Mutating a minibinder against a Fulvivirga DUF922 protein

The target was a DUF922 domain-containing protein from Fulvivirga: MAQTDSQKYIEWTPSYQLNWNDFAGQPGAGAIGDAGTAVAIKAKPYIEKSKIHYIVHALFDKHKSWYRDKSPSLLAHEQLHFDLAELYARKARKKIIEIALTGETDLKVYNQAVQKILNESNMIDRQYDAETLHGSITKKQQEWKERVDKELIALQSYTDQRVDLK

The starting design was a 74-residue minibinder: QEEEFVERAKEALRRLEKKAEELEEEGGDTRVVRMMMGQLAYYLNDGPPDPDNPYSVEGIDEEDLEAIEKFLEQ

Folding the sequences together gives this model.
């Protein structure tokens, strides 16, 4: 294992689907439902070859994610939490590009706009569980799945985690 | 060693400001330099990010500061 992040995190990719072996944590006291998915979105401007770039990762936290019971439908519910994190990562990448096209050079403007989108992701993640009752309402689960899949396709141009600033 | 990192960041910011002035006098493009300045200013003004917030824009690290310092040595 070359990186500490890979021991804790899985990066979202179009080709990888979660499996229950990725859920290496334990439910806390009072945890609701039969599984829980802990996701993160980490965004960072960085410098490479005297240029400024921005990276936005959607991550699954293996050590904070857990299950009490296993089923394919429950796994699909938990996968959608991870897909939602990617959706908001793509929204952030799109926003970075939009700001860059205005010629903005103040990185604080980028960082504040990105942080706002990341805060929205946190809120939508809770709404998803509330509306689906943690995946138990099949009709709501399917509606969320269809919406997220459609929105991901609409933002497929922003799949690359790295955004070059002009 | 956090205090040393902050002092290095402040010095790099001062050097970038001077670089921006030089580029302006030459009619050069200041965008990269100004974005490096913004990265340092964001860190210095807002402090390190909360490591427990899973939804966050991260601050600079040693690798970032080394890259800026290397750029300035050119």
């Amino acid at each position: 294992m070359a990186q500490t992040d890979s021991q804790k995190y899985i990066e979202w990719t179009p080709s990888y689907q979660l499996n229950w072996n990725d859920f290496a944590g334990q439910p806390g006291a009072g945890a609701i439902g039969d599984a829980g998915t802990a996701v993160a979105i980490k965004a960072k401007p960085y410098i490479e070859k005297s240029k400024i770039h921005y990276i936005v990762h959607a991550l699954f936290d293996k050590h904070k994610s857990w299950y009490r019971d296993k089923s394919p439908s429950l796994l699909a519910h938990e996968q959608l939490h991870f897909d939602l994190a990617e959706l908001y990562a793509r929204k952030a990448r799109k926003k970075i590009i939009e700001i860059a096209l205005t010629g903005e050079t103040d990185l604080k403007v980028y960082n504040q706009a990105v942080q706002k989108i990341l805060n929205e992701s946190n809120m939508i993640d809770r709404q998803y569980d509330a509306e689906t009752l943690h995946g138990s309402i099949t009709k709501k689960q399917q509606e969320w799945k269809e919406r997220v899949d459609k929105e991901l396709i609409a933002l497929q141009s922003y799949t690359d985690q790295r955004v070059d600033l002009k | 060693q956090e205090e040393e990192f902050v002092e290095r960041a402040k010095e790099a910011l001062r050097r970038l400001e001077k670089k921006a002035e030089e580029l302006e006098e030459e009619g050069g493009d200041t965008r990269v330099v100004r974005m490096m300045m913004g990265q340092l200013a964001y860190y210095l003004n807002d402090g390190p990010p909360d490591p427990d917030n899973p939804y966050s824009v991260e601050g600079i690290d040693e690798e970032d500061l080394e890259a800026i310092e290397k750029f300035l040595e050119q």

Every structure and every effect on binding described here was computed, not measured.

The site combined a target strand, a helix and neighboring loops. The binder's short strand and its flanks, P54 to E58, formed backbone hydrogen bonds with target I41 and A43. From this segment, binder Y55 and V57 reached the target helix between N111 and N122. The binder's second helix laid M35 against target I52, T105, Y110 and L165, and Y42 against target K108 and N111. Its third helix covered target I47 and S50, with binder D64 forming a salt bridge to target K44.

1. Adding F71I to the binder was predicted to make little difference to binding. In the third helix, phenylalanine and isoleucine both rested against target S50, suggesting that this contact did not need an aromatic ring. The starting design remained the running best.

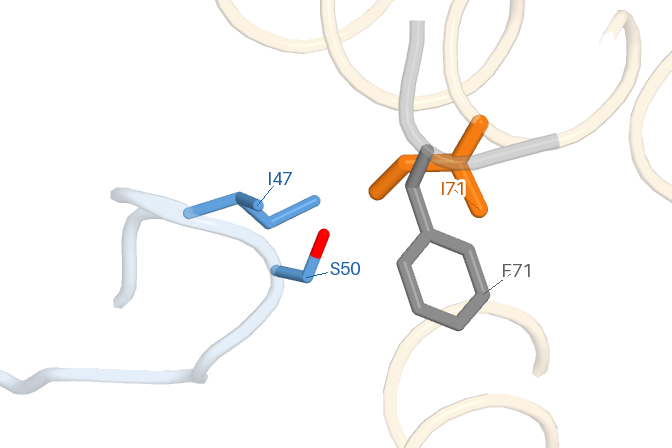
Binder F71I beside target I47 and S50, with the old side chain gray, the new one orange and target residues blue. Throughout, dashed lines are the polar contacts of just the one model drawn; some don't hold up in repeat predictions, and the text doesn't count them.

2. With M35L+Q39H in place, predicted binding rose. In the second helix, leucine kept methionine's contacts with target I52, T105 and L165 but left Y110. Histidine preserved glutamine's contact with target L107 and hydrogen bond to the P45 backbone, and also packed against that proline. Binder D64 gained a hydrogen bond to the target I47 backbone. The less flexible side chains may have fitted more neatly, but neither mutation was tested alone. Both entered the running best.

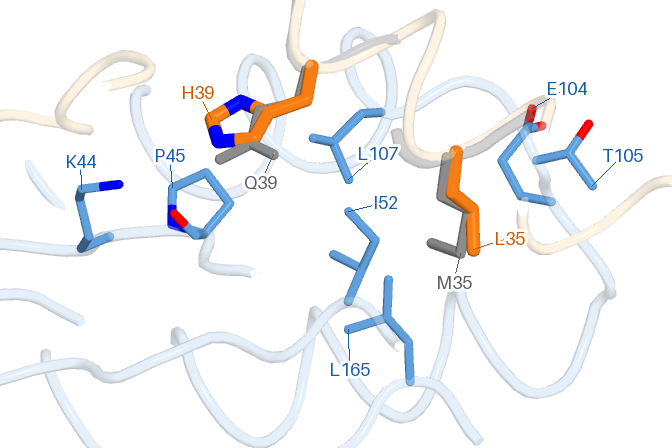
Binder M35L+Q39H with target K44, P45, I52, E104, T105, L107 and L165.

3. The next variant modeled was G38S, which appeared to enhance binding. Glycine in the second helix had only grazed target L107. Serine lay against target D106 and L107, hydrogen bonding to the former and to the backbone of the latter, while binder L35 also reached L107. A small hydroxyl side chain probably filled a gap lined with polar partners. G38S was carried forward.

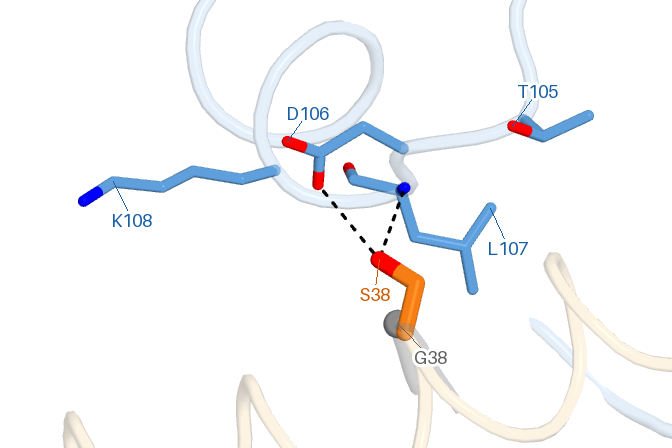
Binder G38S with target T105, D106, L107 and K108.

4. Computed affinity after E58Q improved. Just past the binder strand, glutamine retained the backbone pairing with target A43 and the contact with K44, and added packing against K42. Binder S38 traded its hydrogen bond to target D106 for one to the T105 backbone. Removing a negative charge beside lysines might seem costly, but the glutamate had formed no salt bridge with them, and better packing may have mattered more. E58Q joined the running best.

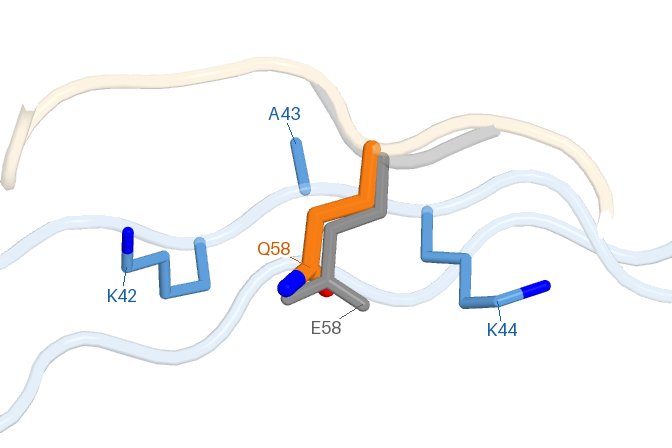
Binder E58Q with target K42, A43 and K44.

5. When A67R was modeled, the complex was strongly destabilized. Like alanine, arginine in the third helix touched target I47, and it added a hydrogen bond to that residue's backbone. However, binder D64 lost its own bond to that backbone, and binder D61 stopped packing against target K44. The long side chain seemed to displace useful neighboring interactions, and alanine was retained.

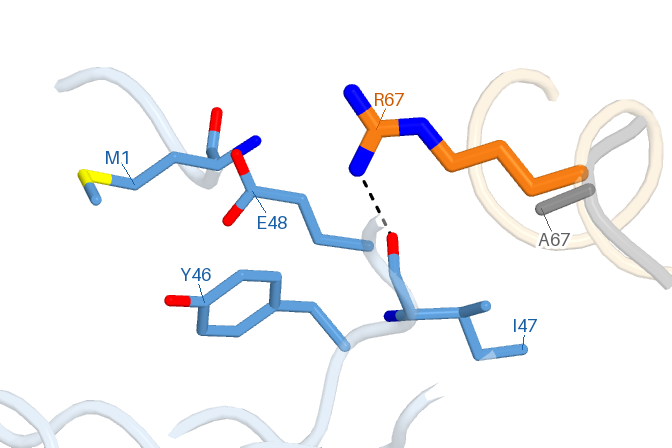
Binder A67R with target M1, Y46, I47 and E48.

6. Introducing R34D was expected to leave binding about the same. Arginine in the second helix had only brushed target T105, whereas aspartate settled against it. Tolerance of a charge reversal suggested that charge mattered little here. The mutation was not kept.

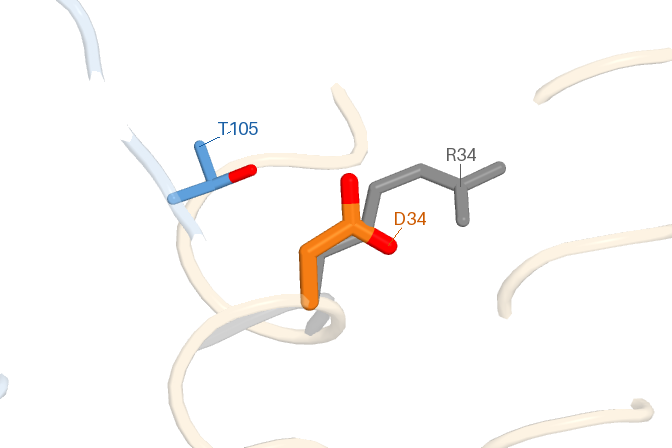
Binder R34D beside target T105.

7. With S56F in place, predicted binding fell sharply. Serine in the binder strand had paired through its backbone with target I41 and A43 and hydrogen bonded to K42. Phenylalanine lost all of these bonds and leaned on target Q115 instead. Its bulk probably kept the strands from pairing at this position, so the running best kept serine.

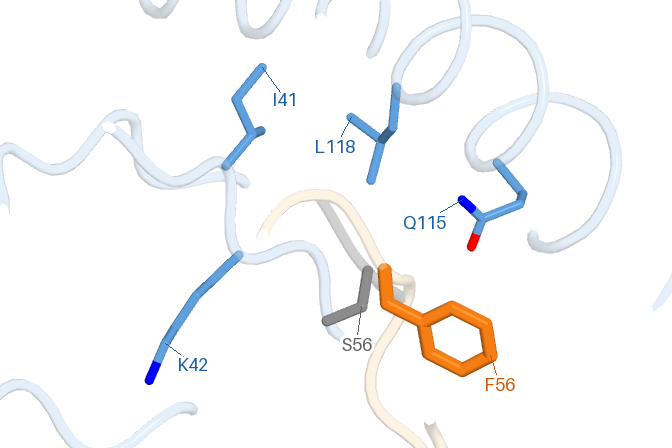
Binder S56F with target I41, K42, Q115 and L118.

8. Modeled at the same position, S56N appeared to impair binding. Asparagine preserved the backbone pairing with target I41 and A43, which may explain why it cost less than phenylalanine, but it also lost the hydrogen bond to target K42. Together, these variants suggested that both serine's size and its hydroxyl mattered. Serine stayed.

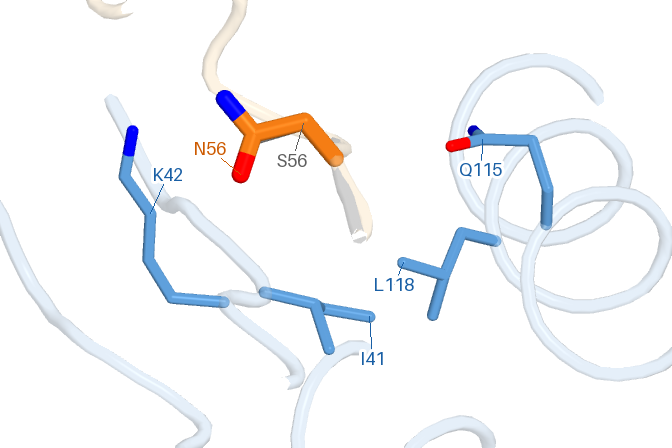
Binder S56N with target I41, K42, Q115 and L118.

9. Predicted affinity after D64E was reduced. In the third helix, glutamate kept aspartate's salt bridge to target K44, contact with Y46 and hydrogen bond to the I47 backbone. Binder H39 gained contact with target I47, and binder E63 a hydrogen bond to target Y46, while binder D61 lost its packing against target K44. That loss may have contributed, but the contacts did not clearly explain the result. D64E was dropped.

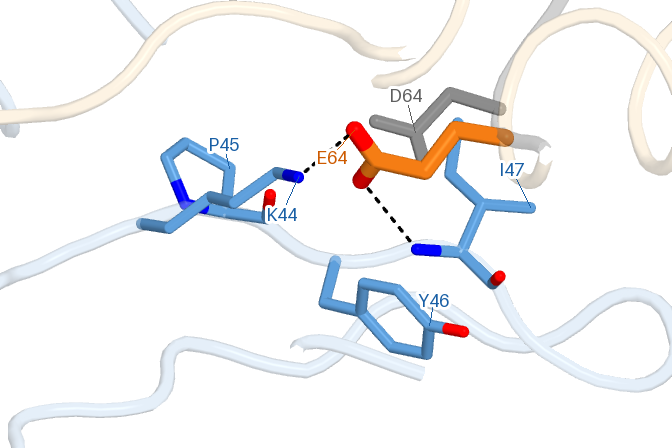
Binder D64E with target K44, P45, Y46 and I47.

10. When G59K was modeled, the complex was destabilized. In the loop after the binder strand, glycine and lysine alike only skimmed target K44. Binder S38 switched a hydrogen bond from the target T105 backbone back to D106. These contacts offered little explanation, though the loop may have needed a backbone shape that glycine adopts more easily. The running best stood.

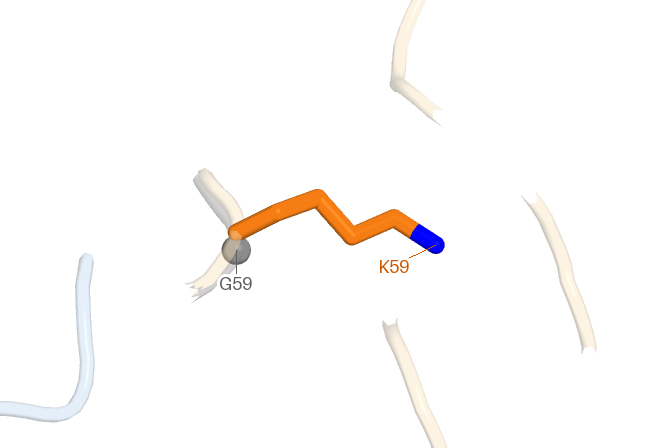
Binder G59K, with no target residue near enough to be drawn.

11. Adding Q74M was predicted to make no real difference to binding. At the binder's C-terminus, both the polar glutamine and the hydrophobic methionine scarcely reached target S50, probably lying too far out to matter. The mutation was not carried forward.

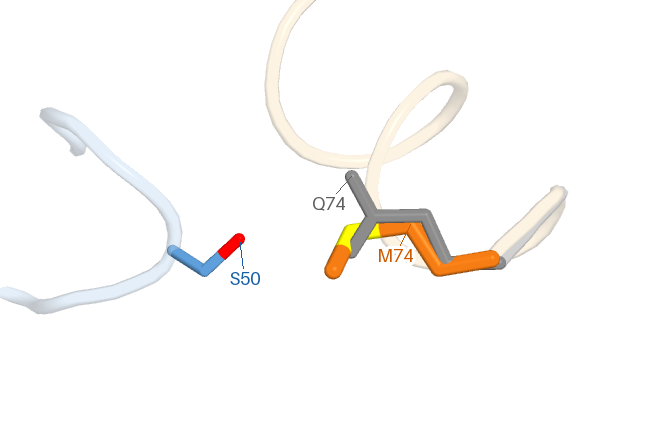
Binder Q74M beside target S50.

12. With V57R in place, computed binding fell steeply. Valine in the binder strand had nestled against target N111, V114 and Q115, with its backbone hydrogen bonded to Q115. Arginine made only glancing contact with target A43 and N111. Binder H39 also lost its bond to the target P45 backbone, and binder Y55 its contact with target S121. A long, charged side chain apparently could not fit where compact valine had, and valine was retained.

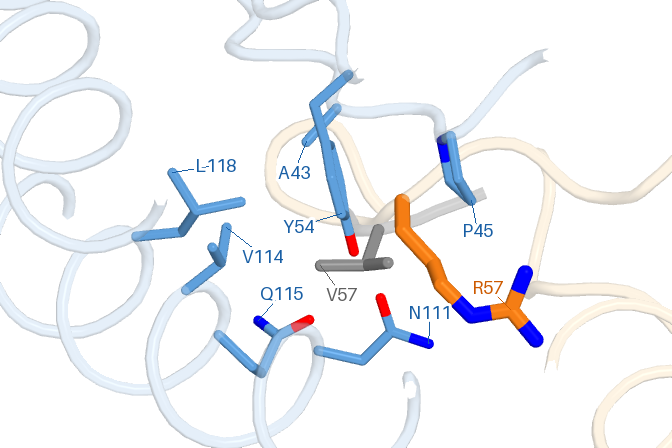
Binder V57R with target A43, P45, Y54, N111, V114, Q115 and L118.

13. The variant modeled next, L35Y, appeared to leave binding essentially unaffected. In the second helix, tyrosine kept leucine's contacts with target I52, T105 and L107, added Y110 and L165, and hydrogen bonded to Y110 and the E104 backbone. Binder M36 lost contact with target S50. That loss, or the cost of burying a hydroxyl, may have offset the gains. Leucine stayed in the running best.

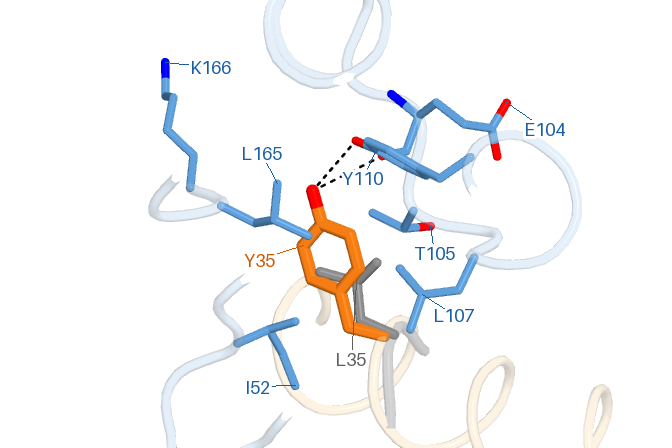
Binder L35Y with target I52, E104, T105, L107, Y110, L165 and K166.

14. Expected affinity after G59E was reduced. Like glycine, glutamate in this loop hardly met target K44, and it formed no salt bridge, although binder M36 gained contact with target I52. Since both charges had now fared worse here, losing glycine's backbone freedom seemed a likelier cause than the sign of the charge. Glycine was kept.

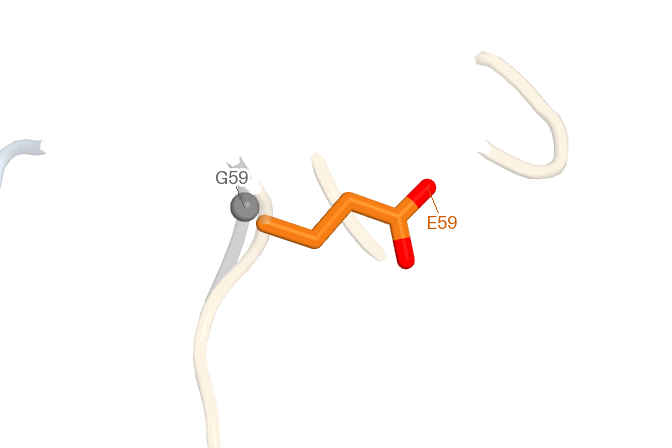
Binder G59E, with no target residue near enough to be drawn.

15. When F71I was modeled again, now alongside M35L+G38S+Q39H+E58Q, the complex was about as stable as without it. Either side chain in the third helix still lay against target S50, so the intervening mutations had apparently created no new preference there. The running best was unchanged.

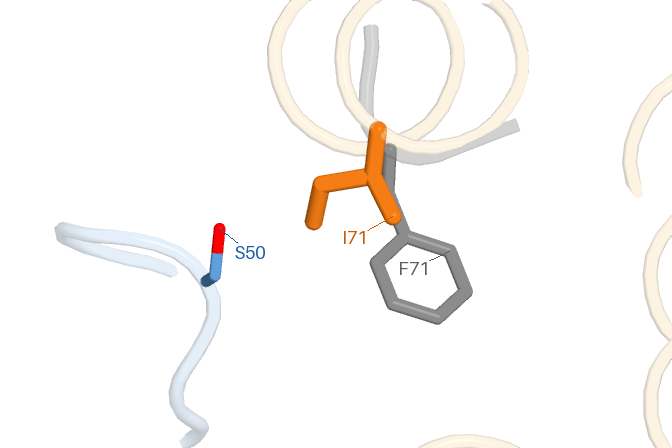
Binder F71I beside target S50.

16. Adding D46F+Y55N was predicted to leave binding about level. In the second helix, phenylalanine reached target K108, where aspartate had made no lasting contact. In the binder strand, asparagine kept tyrosine's contacts with target I41 and L118 and its backbone bond to Q115. It exchanged packing against target S121 and N122 for hydrogen bonds to N122 and the I41 backbone. Binder N53 also bonded to target N122, while binder R31 lost packing against target K166. Gains may have balanced losses, but the mutations' separate effects were unknown. Neither was kept.

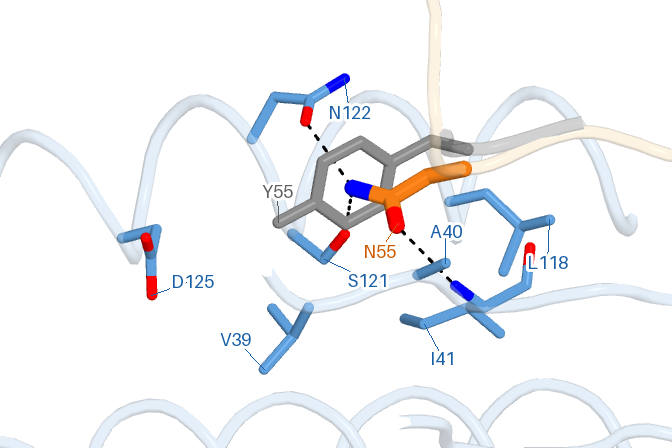
Binder Y55N with target V39, A40, I41, L118, S121, N122 and D125.

The best design overall carried M35L+G38S+Q39H+E58Q. Its interface was modeled with confidence, and it was predicted to bind far better than the starting design.

Its sequence was: QEEEFVERAKEALRRLEKKAEELEEEGGDTRVVRLMMSHLAYYLNDGPPDPDNPYSVQGIDEEDLEAIEKFLEQ

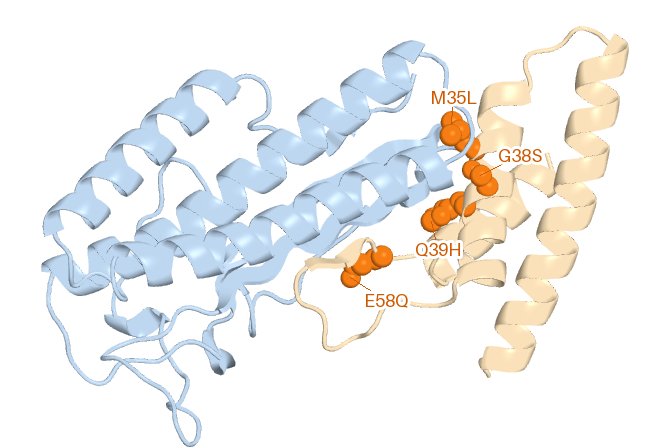
The whole final complex, with the target pale blue, the binder pale orange and side chains that differ from the start as orange spheres.

Against this target, the predictions favored a binder strand paired with target I41 and A43. That segment did best with a small hydrogen-bonding serine at binder position 56, compact hydrophobic valine at 57, neutral glutamine at 58 and glycine at 59. In the binder's second helix, they favored serine at 38 to bond with the backbone around target T105 and L107, along with the pair of leucine at 35 and histidine at 39 against target I52, L107 and P45. In the third helix, they favored the short acid D64 facing target K44 and the small A67 against target I47.

The mutations most worth avoiding put large side chains at binder positions 56, 57 and 67. Asparagine at 56, a longer acid at 64 and either charge at 59 also lowered predicted binding. Binder positions 34, 71 and 74 tolerated the mutations tried but gained nothing. Extra contacts alone did not ensure a better prediction, and the favored mutations were modest ones that left the strand pairing and the interactions around target K44 intact.